Tuning a minibinder against an actinomycete cupin

The starting design is a 63-residue, three-helix minibinder lying across the strands of a quercetin dioxygenase-like cupin family protein from Actinomycetes.

Target: MRYTYEPQTEDSYKPEYGVRIRRFTELLAKTGPANTKLGSAVSYIQPGESVQEHQHPVTELLFLINGKARVRVEDTVQEMSEGDVIVIEGDQVHQVSNAGDEPIRFFSFWWSEPEK

Starting binder: DPKLELFRQIYRQLSQFFATMARDPGSDLAKYFAKSSGGPSERRAAVMRRLLDKIAEVLLRRD

A model of the two together, with the target as the first chain:
Amino acid sequence: MRYTYEPQTEDSYKPEYGVRIRRFTELLAKTGPANTKLGSAVSYIQPGESVQEHQHPVTELLFLINGKARVRVEDTVQEMSEGDVIVIEGDQVHQVSNAGDEPIRFFSFWWSEPEK
Amino acid sequence: DPKLELFRQIYRQLSQFFATMARDPGSDLAKYFAKSSGGPSERRAAVMRRLLDKIAEVLLRRD
């Protein structure tokens, strides 16, 4: 384990997927089994912004820390309020959008499902 | 059971993550926990239980 976790600063968030993202994947690697596929991040999304639409094989839990959001999963739209959780199983196209007038933050945690 | 082993790994790592974030007073999660009427540790425990329950629901449901 060779990673260090640092306190949040003004530069903790990086531009990714059209928004700003603070990743914690290195911290999880230090505290978990080697070769885990676990990851975590906080996404910081301004009014009018959306995370670039994407898909991935991991299952992702998203926890809305504040504000209002709209999450599209395939052809379904889910409105979310502060404190709400959505879990998006792998290989589904999805997009997270800020549905309110203030910046929002999502906590994300993802993992790979065991193969059969 | 591979699903149970994965859930145990998630539980341990998520618990360590929240404990680490609780020590970072400027973090988004620490600010969220501070808004609780029952205090930060109660809100942290409630959020942790809610997340773990949802993860278990998804990961450990029938094949």

Binder I10, L14, F17, F18, L29, L51 and I55 cover a hydrophobic patch that includes target L61, F63, F107, F109 and W111, with salt bridges around the edge. All structures and binding effects here are model predictions, and experiments could disagree. Each candidate is built on the baseline, the best design so far.

The first candidate changes F to L at position 18 and R to Q at 61. Predicted affinity falls, so the baseline stays. Binder F18 rests on target F107, and binder R61 pairs with target E89. The candidate has no reliable pose, so either the lost ring or the lost charge could be responsible.

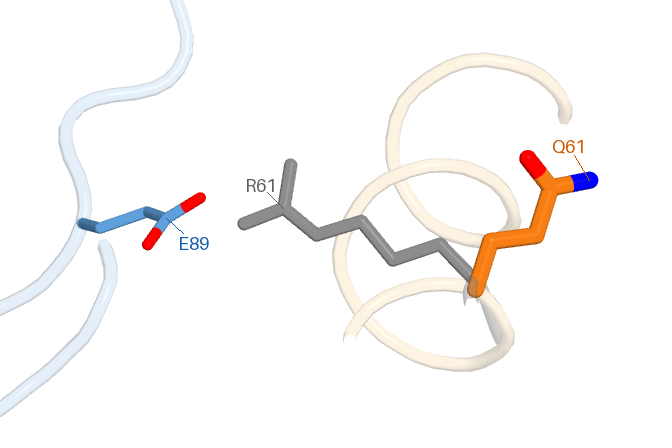
R to Q at 61 beside target E89, with the old side chain gray, the new one orange and the target blue. These views use one predicted model apiece and draw its polar contacts as dashes; the description keeps to bonds found in a majority of the models.

Next come F to L at position 17 and L to I at 29. The modelled interaction gets much stronger, and both are kept. L17 holds target F24 and F107 but releases L27, while I29 retains only target I65. Binder Q9 gains contact with target L38, and binder Q13 hydrogen-bonds to the target's L28 backbone. Perhaps a smaller residue at 17 lets the first helix settle better.

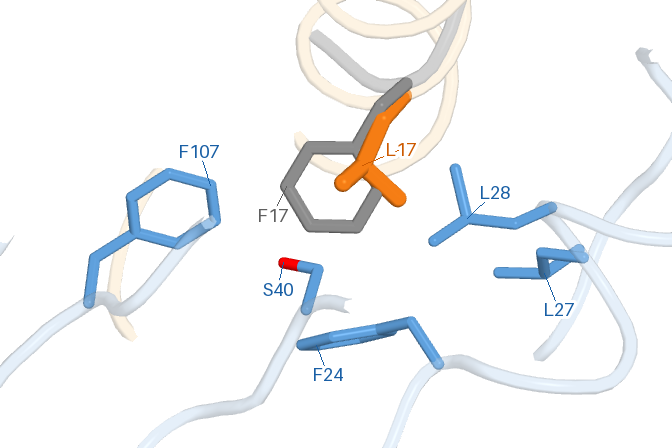
F to L at 17, with target F24, L27, L28, S40 and F107.

With L to M at position 14, D to E at 24, I to L at 55 and L to E at 59, predicted affinity drops sharply. In the baseline, which stays, L14 lies on target F107 and F109, and I55 on target L61 and W111. Reshaping both may spoil the fit, but the model cannot place this candidate with confidence.

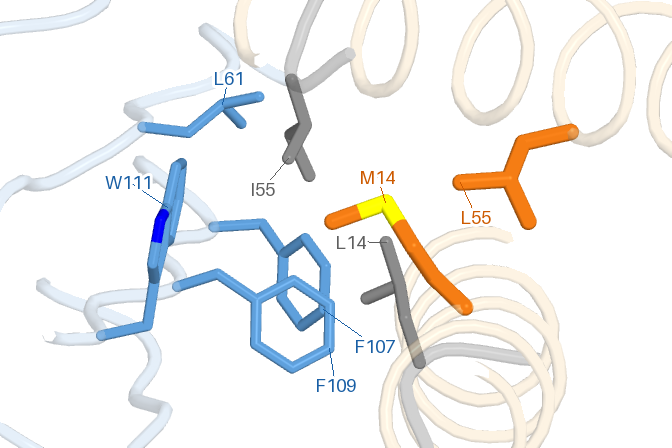
L to M at 14 and I to L at 55, with target L61, F107, F109 and W111.

Changing R to H at position 12 and L to I at 14 weakens the modelled interaction, and neither is kept. H12 loses the arginine's light touch on the target. I14 keeps target F109 but loses F107, while binder Q9 and Q13 leave target L38. Isoleucine branches nearer the backbone than leucine, which may limit its reach.

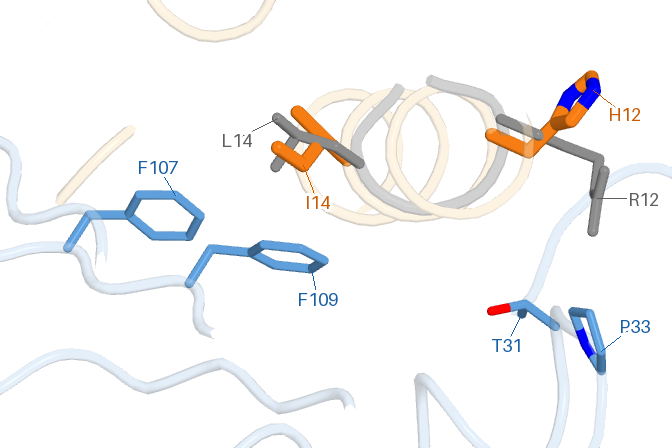
L to I at 14 and R to H at 12, with target T31, P33, F107 and F109.

The next candidate has V to A at position 47 and I to V at 55. Predicted affinity falls and it is set aside. A47 only grazes target F63, and V55 keeps target W111 but loses L61. Both changes remove carbon from the hydrophobic interface, probably loosening the third helix's packing.

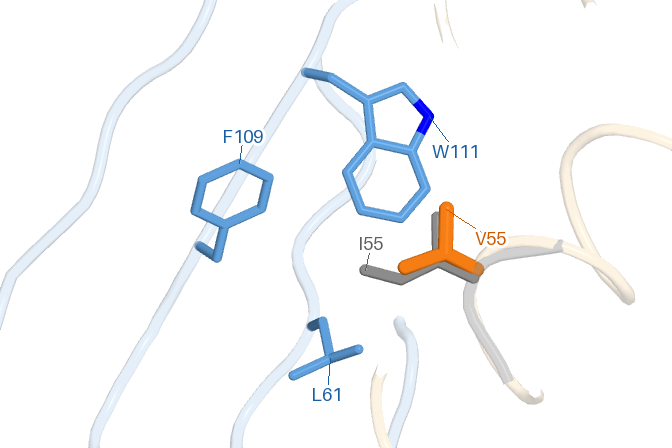
I to V at 55, with target L61, F109 and W111.

K to S at position 35 and R to I at 50 leave predicted affinity about level, so the baseline stands. Binder K35's salt bridge to target E82 goes, as does binder R50's hydrogen bond to the target's G83 backbone. These edge contacts seem dispensable, perhaps because water competes for them.

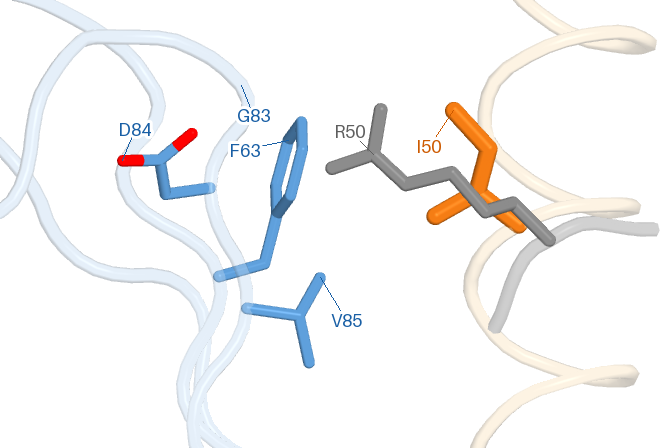
R to I at 50, with target F63, G83, D84 and V85.

Now take Q to V at position 16, M to E at 21, K to R at 31 and K to A at 54. Predicted affinity rises, and all four enter the baseline. E21 keeps target F24 and forms a salt bridge with target R22, which binder D28 now also engages. V16 stays on target T31. The new charge pairing plausibly outweighs A54's reduced contact with target V87 and R31's closeness to the like-charged target R105, though no change is tested alone.

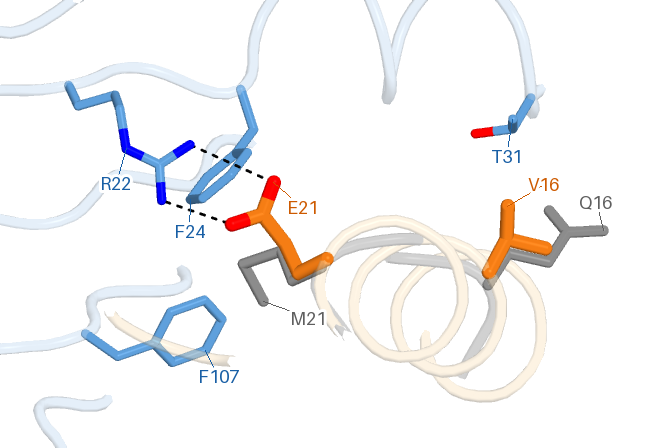
M to E at 21 and Q to V at 16, with target R22, F24, T31 and F107.

After Q to N at position 13 and Y to F at 32, the modelled interaction is weaker and the baseline holds. N13 still hydrogen-bonds to target T31 but loses the target's L28 backbone, G32 and L38. F32 lets go of target E82, and binder D28 loses its bridge to target R22. Any of these losses could contribute.

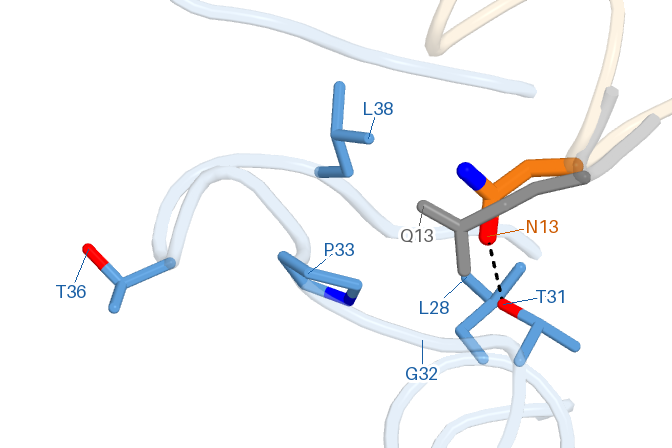
Q to N at 13, with target L28, T31, G32, P33, T36 and L38.

L to A at position 51 with I to Y at 55 makes predicted affinity fall steeply, and both are discarded. Binder L51 covers target L61, F63 and F107, next to I55 on target L61 and W111. No dependable pose emerges. Alanine likely leaves a cavity, while tyrosine may crowd the neighbouring site.

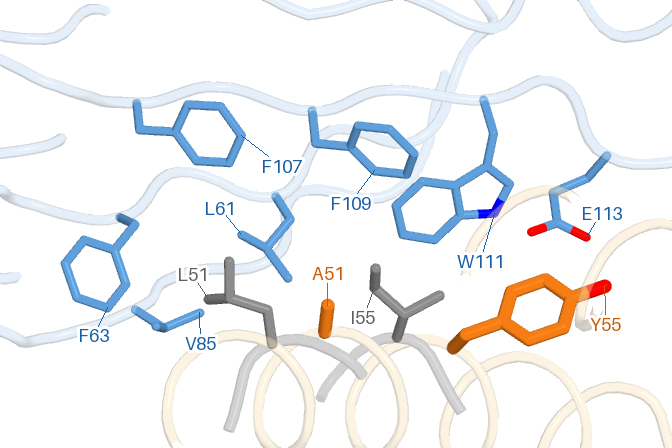
I to Y at 55 and L to A at 51, with target L61, F63, V85, F107, F109, W111 and E113.

The pairing of L to H at position 6 and R to K at 12 gives a much weaker modelled interaction, leaving the baseline in place. H6 hydrogen-bonds to the target's S112 backbone but gives up leucine's contact with target W111. Binder P2 and K3 leave target P114, and K12 has no lasting contact. The new hydrogen bond apparently cannot repay the lost packing.

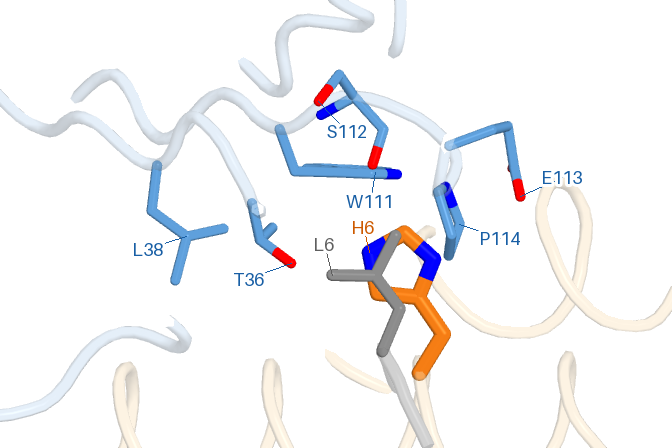
L to H at 6, with target T36, L38 and W111 through P114.

With G to N at position 26 and A to G at 30, predicted affinity rises, giving a new baseline. N26 only brushes target Q8, and G30 has no steady partner, so their own contacts explain little. The effect may be indirect: binder D28, Y32 and L51 gain packing on target V42, G83 and V85 respectively, although binder R43 loses target E82.

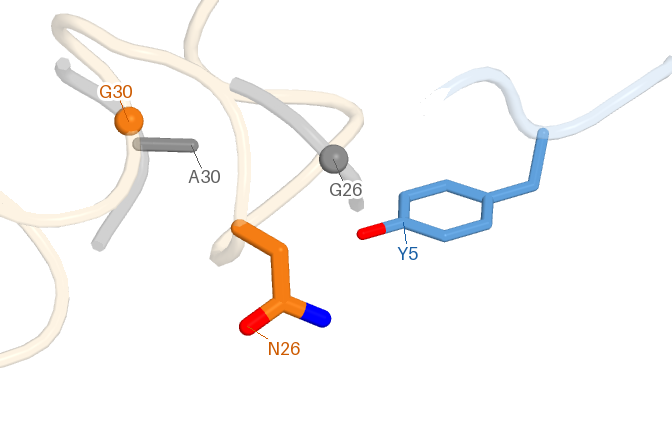
G to N at 26 and A to G at 30 near target Y5, with the old binder laid onto the new pose.

Another candidate combines L to H at position 6, R to V at 50, V to E at 58 and L to G at 59. Predicted affinity plunges, and nothing carries forward. The pose is too uncertain to read. Binder L6 normally lies on target W111 and P114, and V58 on target V87 and E89. Glutamate at 58 could repel E89, and glycine may destabilize the helix.

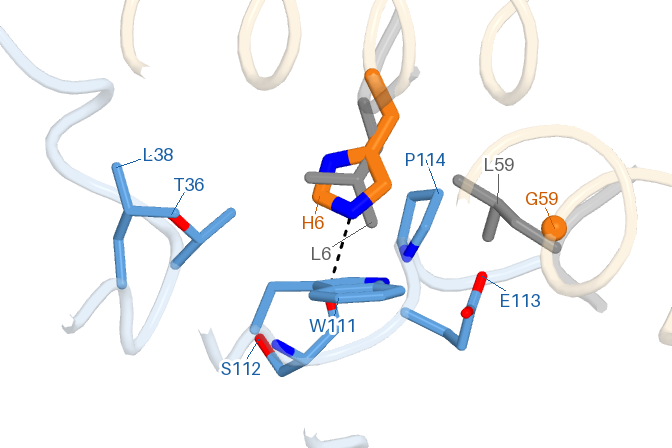
L to H at 6 and L to G at 59, with target T36, L38 and W111 through P114.

Then come Q to E at position 9, Q to N at 13, L to I at 17 and I to L at 29. The modelled interaction strengthens, and all are adopted. E9 hydrogen-bonds to the target's N35 backbone. N13 and I17 both reach target F109, I17 adds target L28, and L29 trades target F24 and V42 for F63 and I65. Binder R12 also bonds to the target's T31 backbone. N13 appeared in a weaker candidate earlier, so its neighbours may matter more than its own identity.

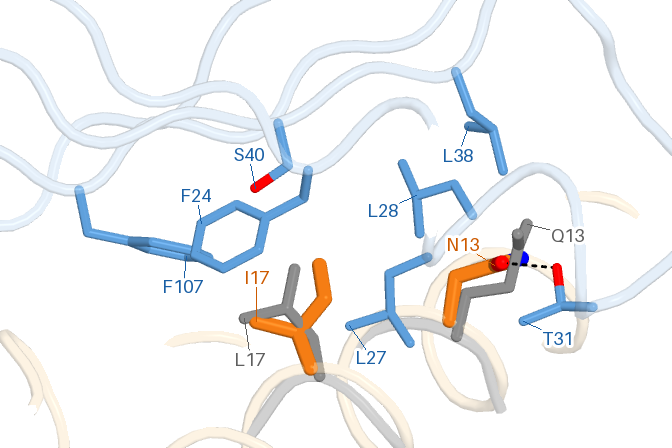
Q to N at 13 and L to I at 17, with target F24, L27, L28, T31, L38, S40 and F107.

For K to L at position 3, V to S at 16, Y to V at 32 and R to W at 43, the modelled interaction is far weaker and the baseline stays. S16 loses target L27 and T31, V32 loses target F63, I65 and E82, and W43 cannot keep the restored salt bridge to E82. L3 slips off target P114. Shrinking 16 and 32 probably uncovers hydrophobic surface.

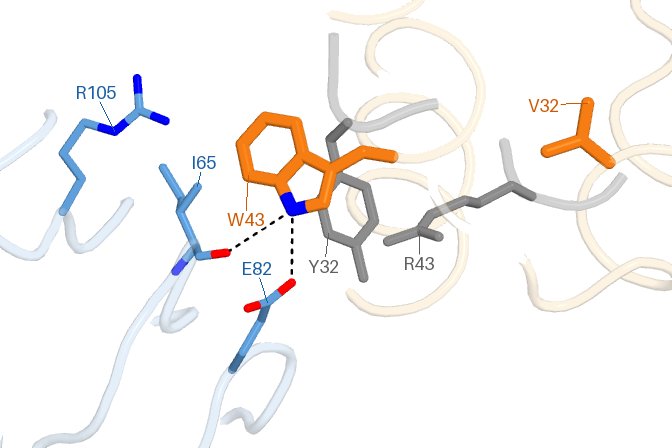
Y to V at 32 and R to W at 43, with target I65, E82 and R105 and the old binder laid onto the new pose.

Y to F at position 32 and R to K at 50 make little difference to predicted affinity and are not kept. F32 preserves the tyrosine's packing and adds target G83, while K50 still bonds to that residue's backbone. The ring at 32 appears to matter more than its hydroxyl.

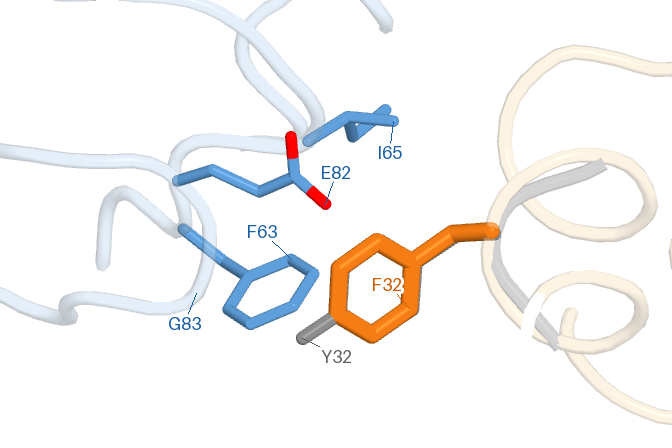
Y to F at 32, with target F63, I65, E82 and G83.

The modelled interaction also holds steady with L to R at position 4, E to A at 42, R to K at 50 and D to Q at 63, so the baseline remains. Binder positions 4 and 42 have no stable target contacts either way, and K50 again reaches target G83. Q63 drops a salt bridge to target K116 at no evident cost.

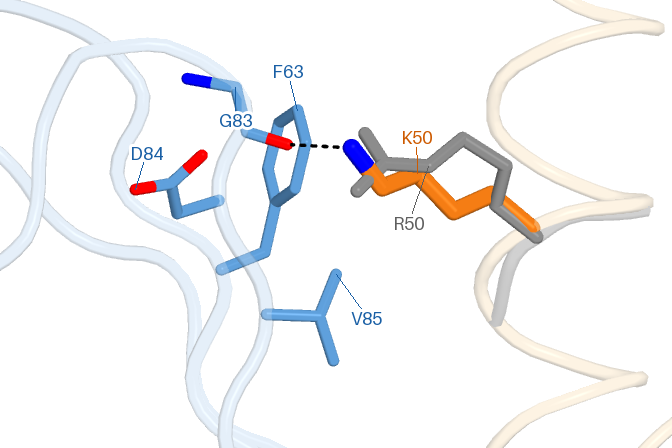
R to K at 50, with target F63, G83, D84 and V85.

Reverting N to Q at position 13 and R to K at 31 leaves predicted affinity essentially unchanged, and the baseline is retained. Q13 makes the same contacts as asparagine, including the hydrogen bond to target T31, so either amide seems to serve here. K31 remains a positive charge near target R105.

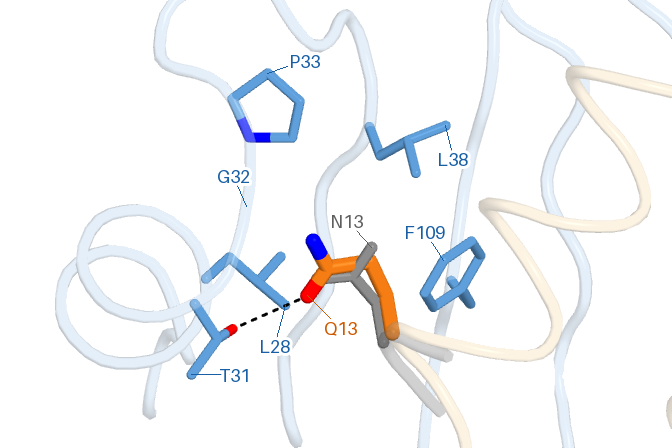
N to Q at 13, with target L28, T31, G32, P33, L38 and F109.

With L to R at position 6, F to Y at 18, E to M at 21 and Y to E at 32, predicted affinity falls a long way, and the changes are dropped. The model finds no convincing placement. M21 cannot pair with target R22, E32 would put an acid near target E82, and R6 and Y18 add polarity against target P114 and F107. Each could hurt.

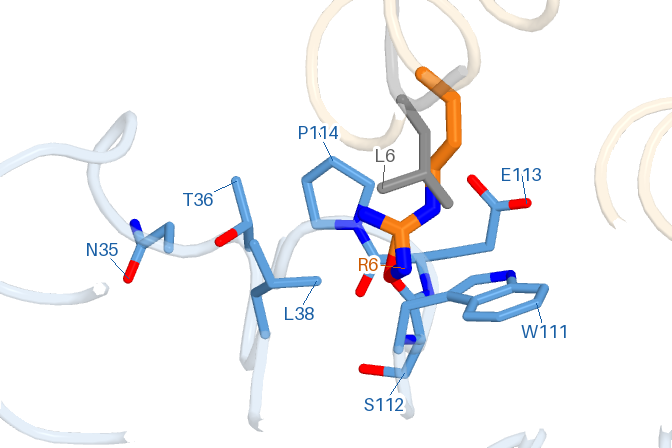
L to R at 6, with target N35, T36, L38 and W111 through P114.

The best design is the baseline formed by the changes at 9, 13, 17 and 29. It has a confidently modelled interface and much higher predicted affinity than the start.

Final binder: DPKLELFREIYRNLSVIFATEARDPNSDLGRYFAKSSGGPSERRAAVMRRLLDAIAEVLLRRD

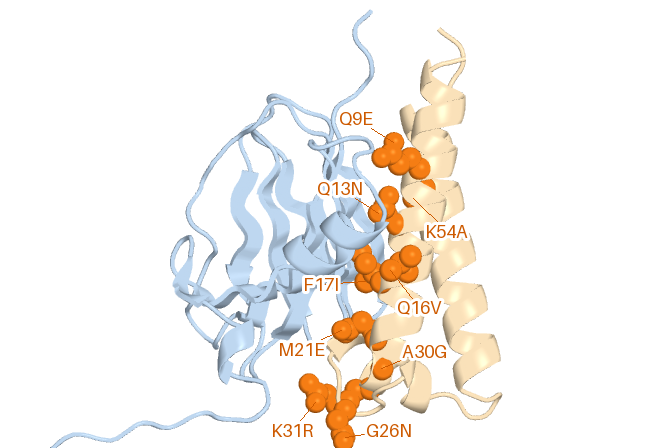
The final complex, with the target pale blue, the binder pale orange and side chains that differ from the start as orange spheres.

The predictions favor a binder that covers the target's hydrophobic strands with closely fitted side chains. That means binder I10, L14 and F18 over target F107, F109 and W111, and binder V47, L51 and I55 over target L61 and F63. They also favor leucine at binder position 6, valine at 16, an aliphatic residue at 17, leucine or isoleucine at 29 and an aromatic ring at 32.

Around that core, they favor acids at binder 21 and 28 facing target R22 and R105, and an amide at 13 for target T31. The polar contacts at binder 35, 50 and 63 look optional. The things to avoid are shrinking the third helix's hydrophobic residues, putting polar groups at 6, removing the ring at 32 and placing acids beside target E82 or E89. Every candidate carries several changes, so these preferences are inferred from combinations.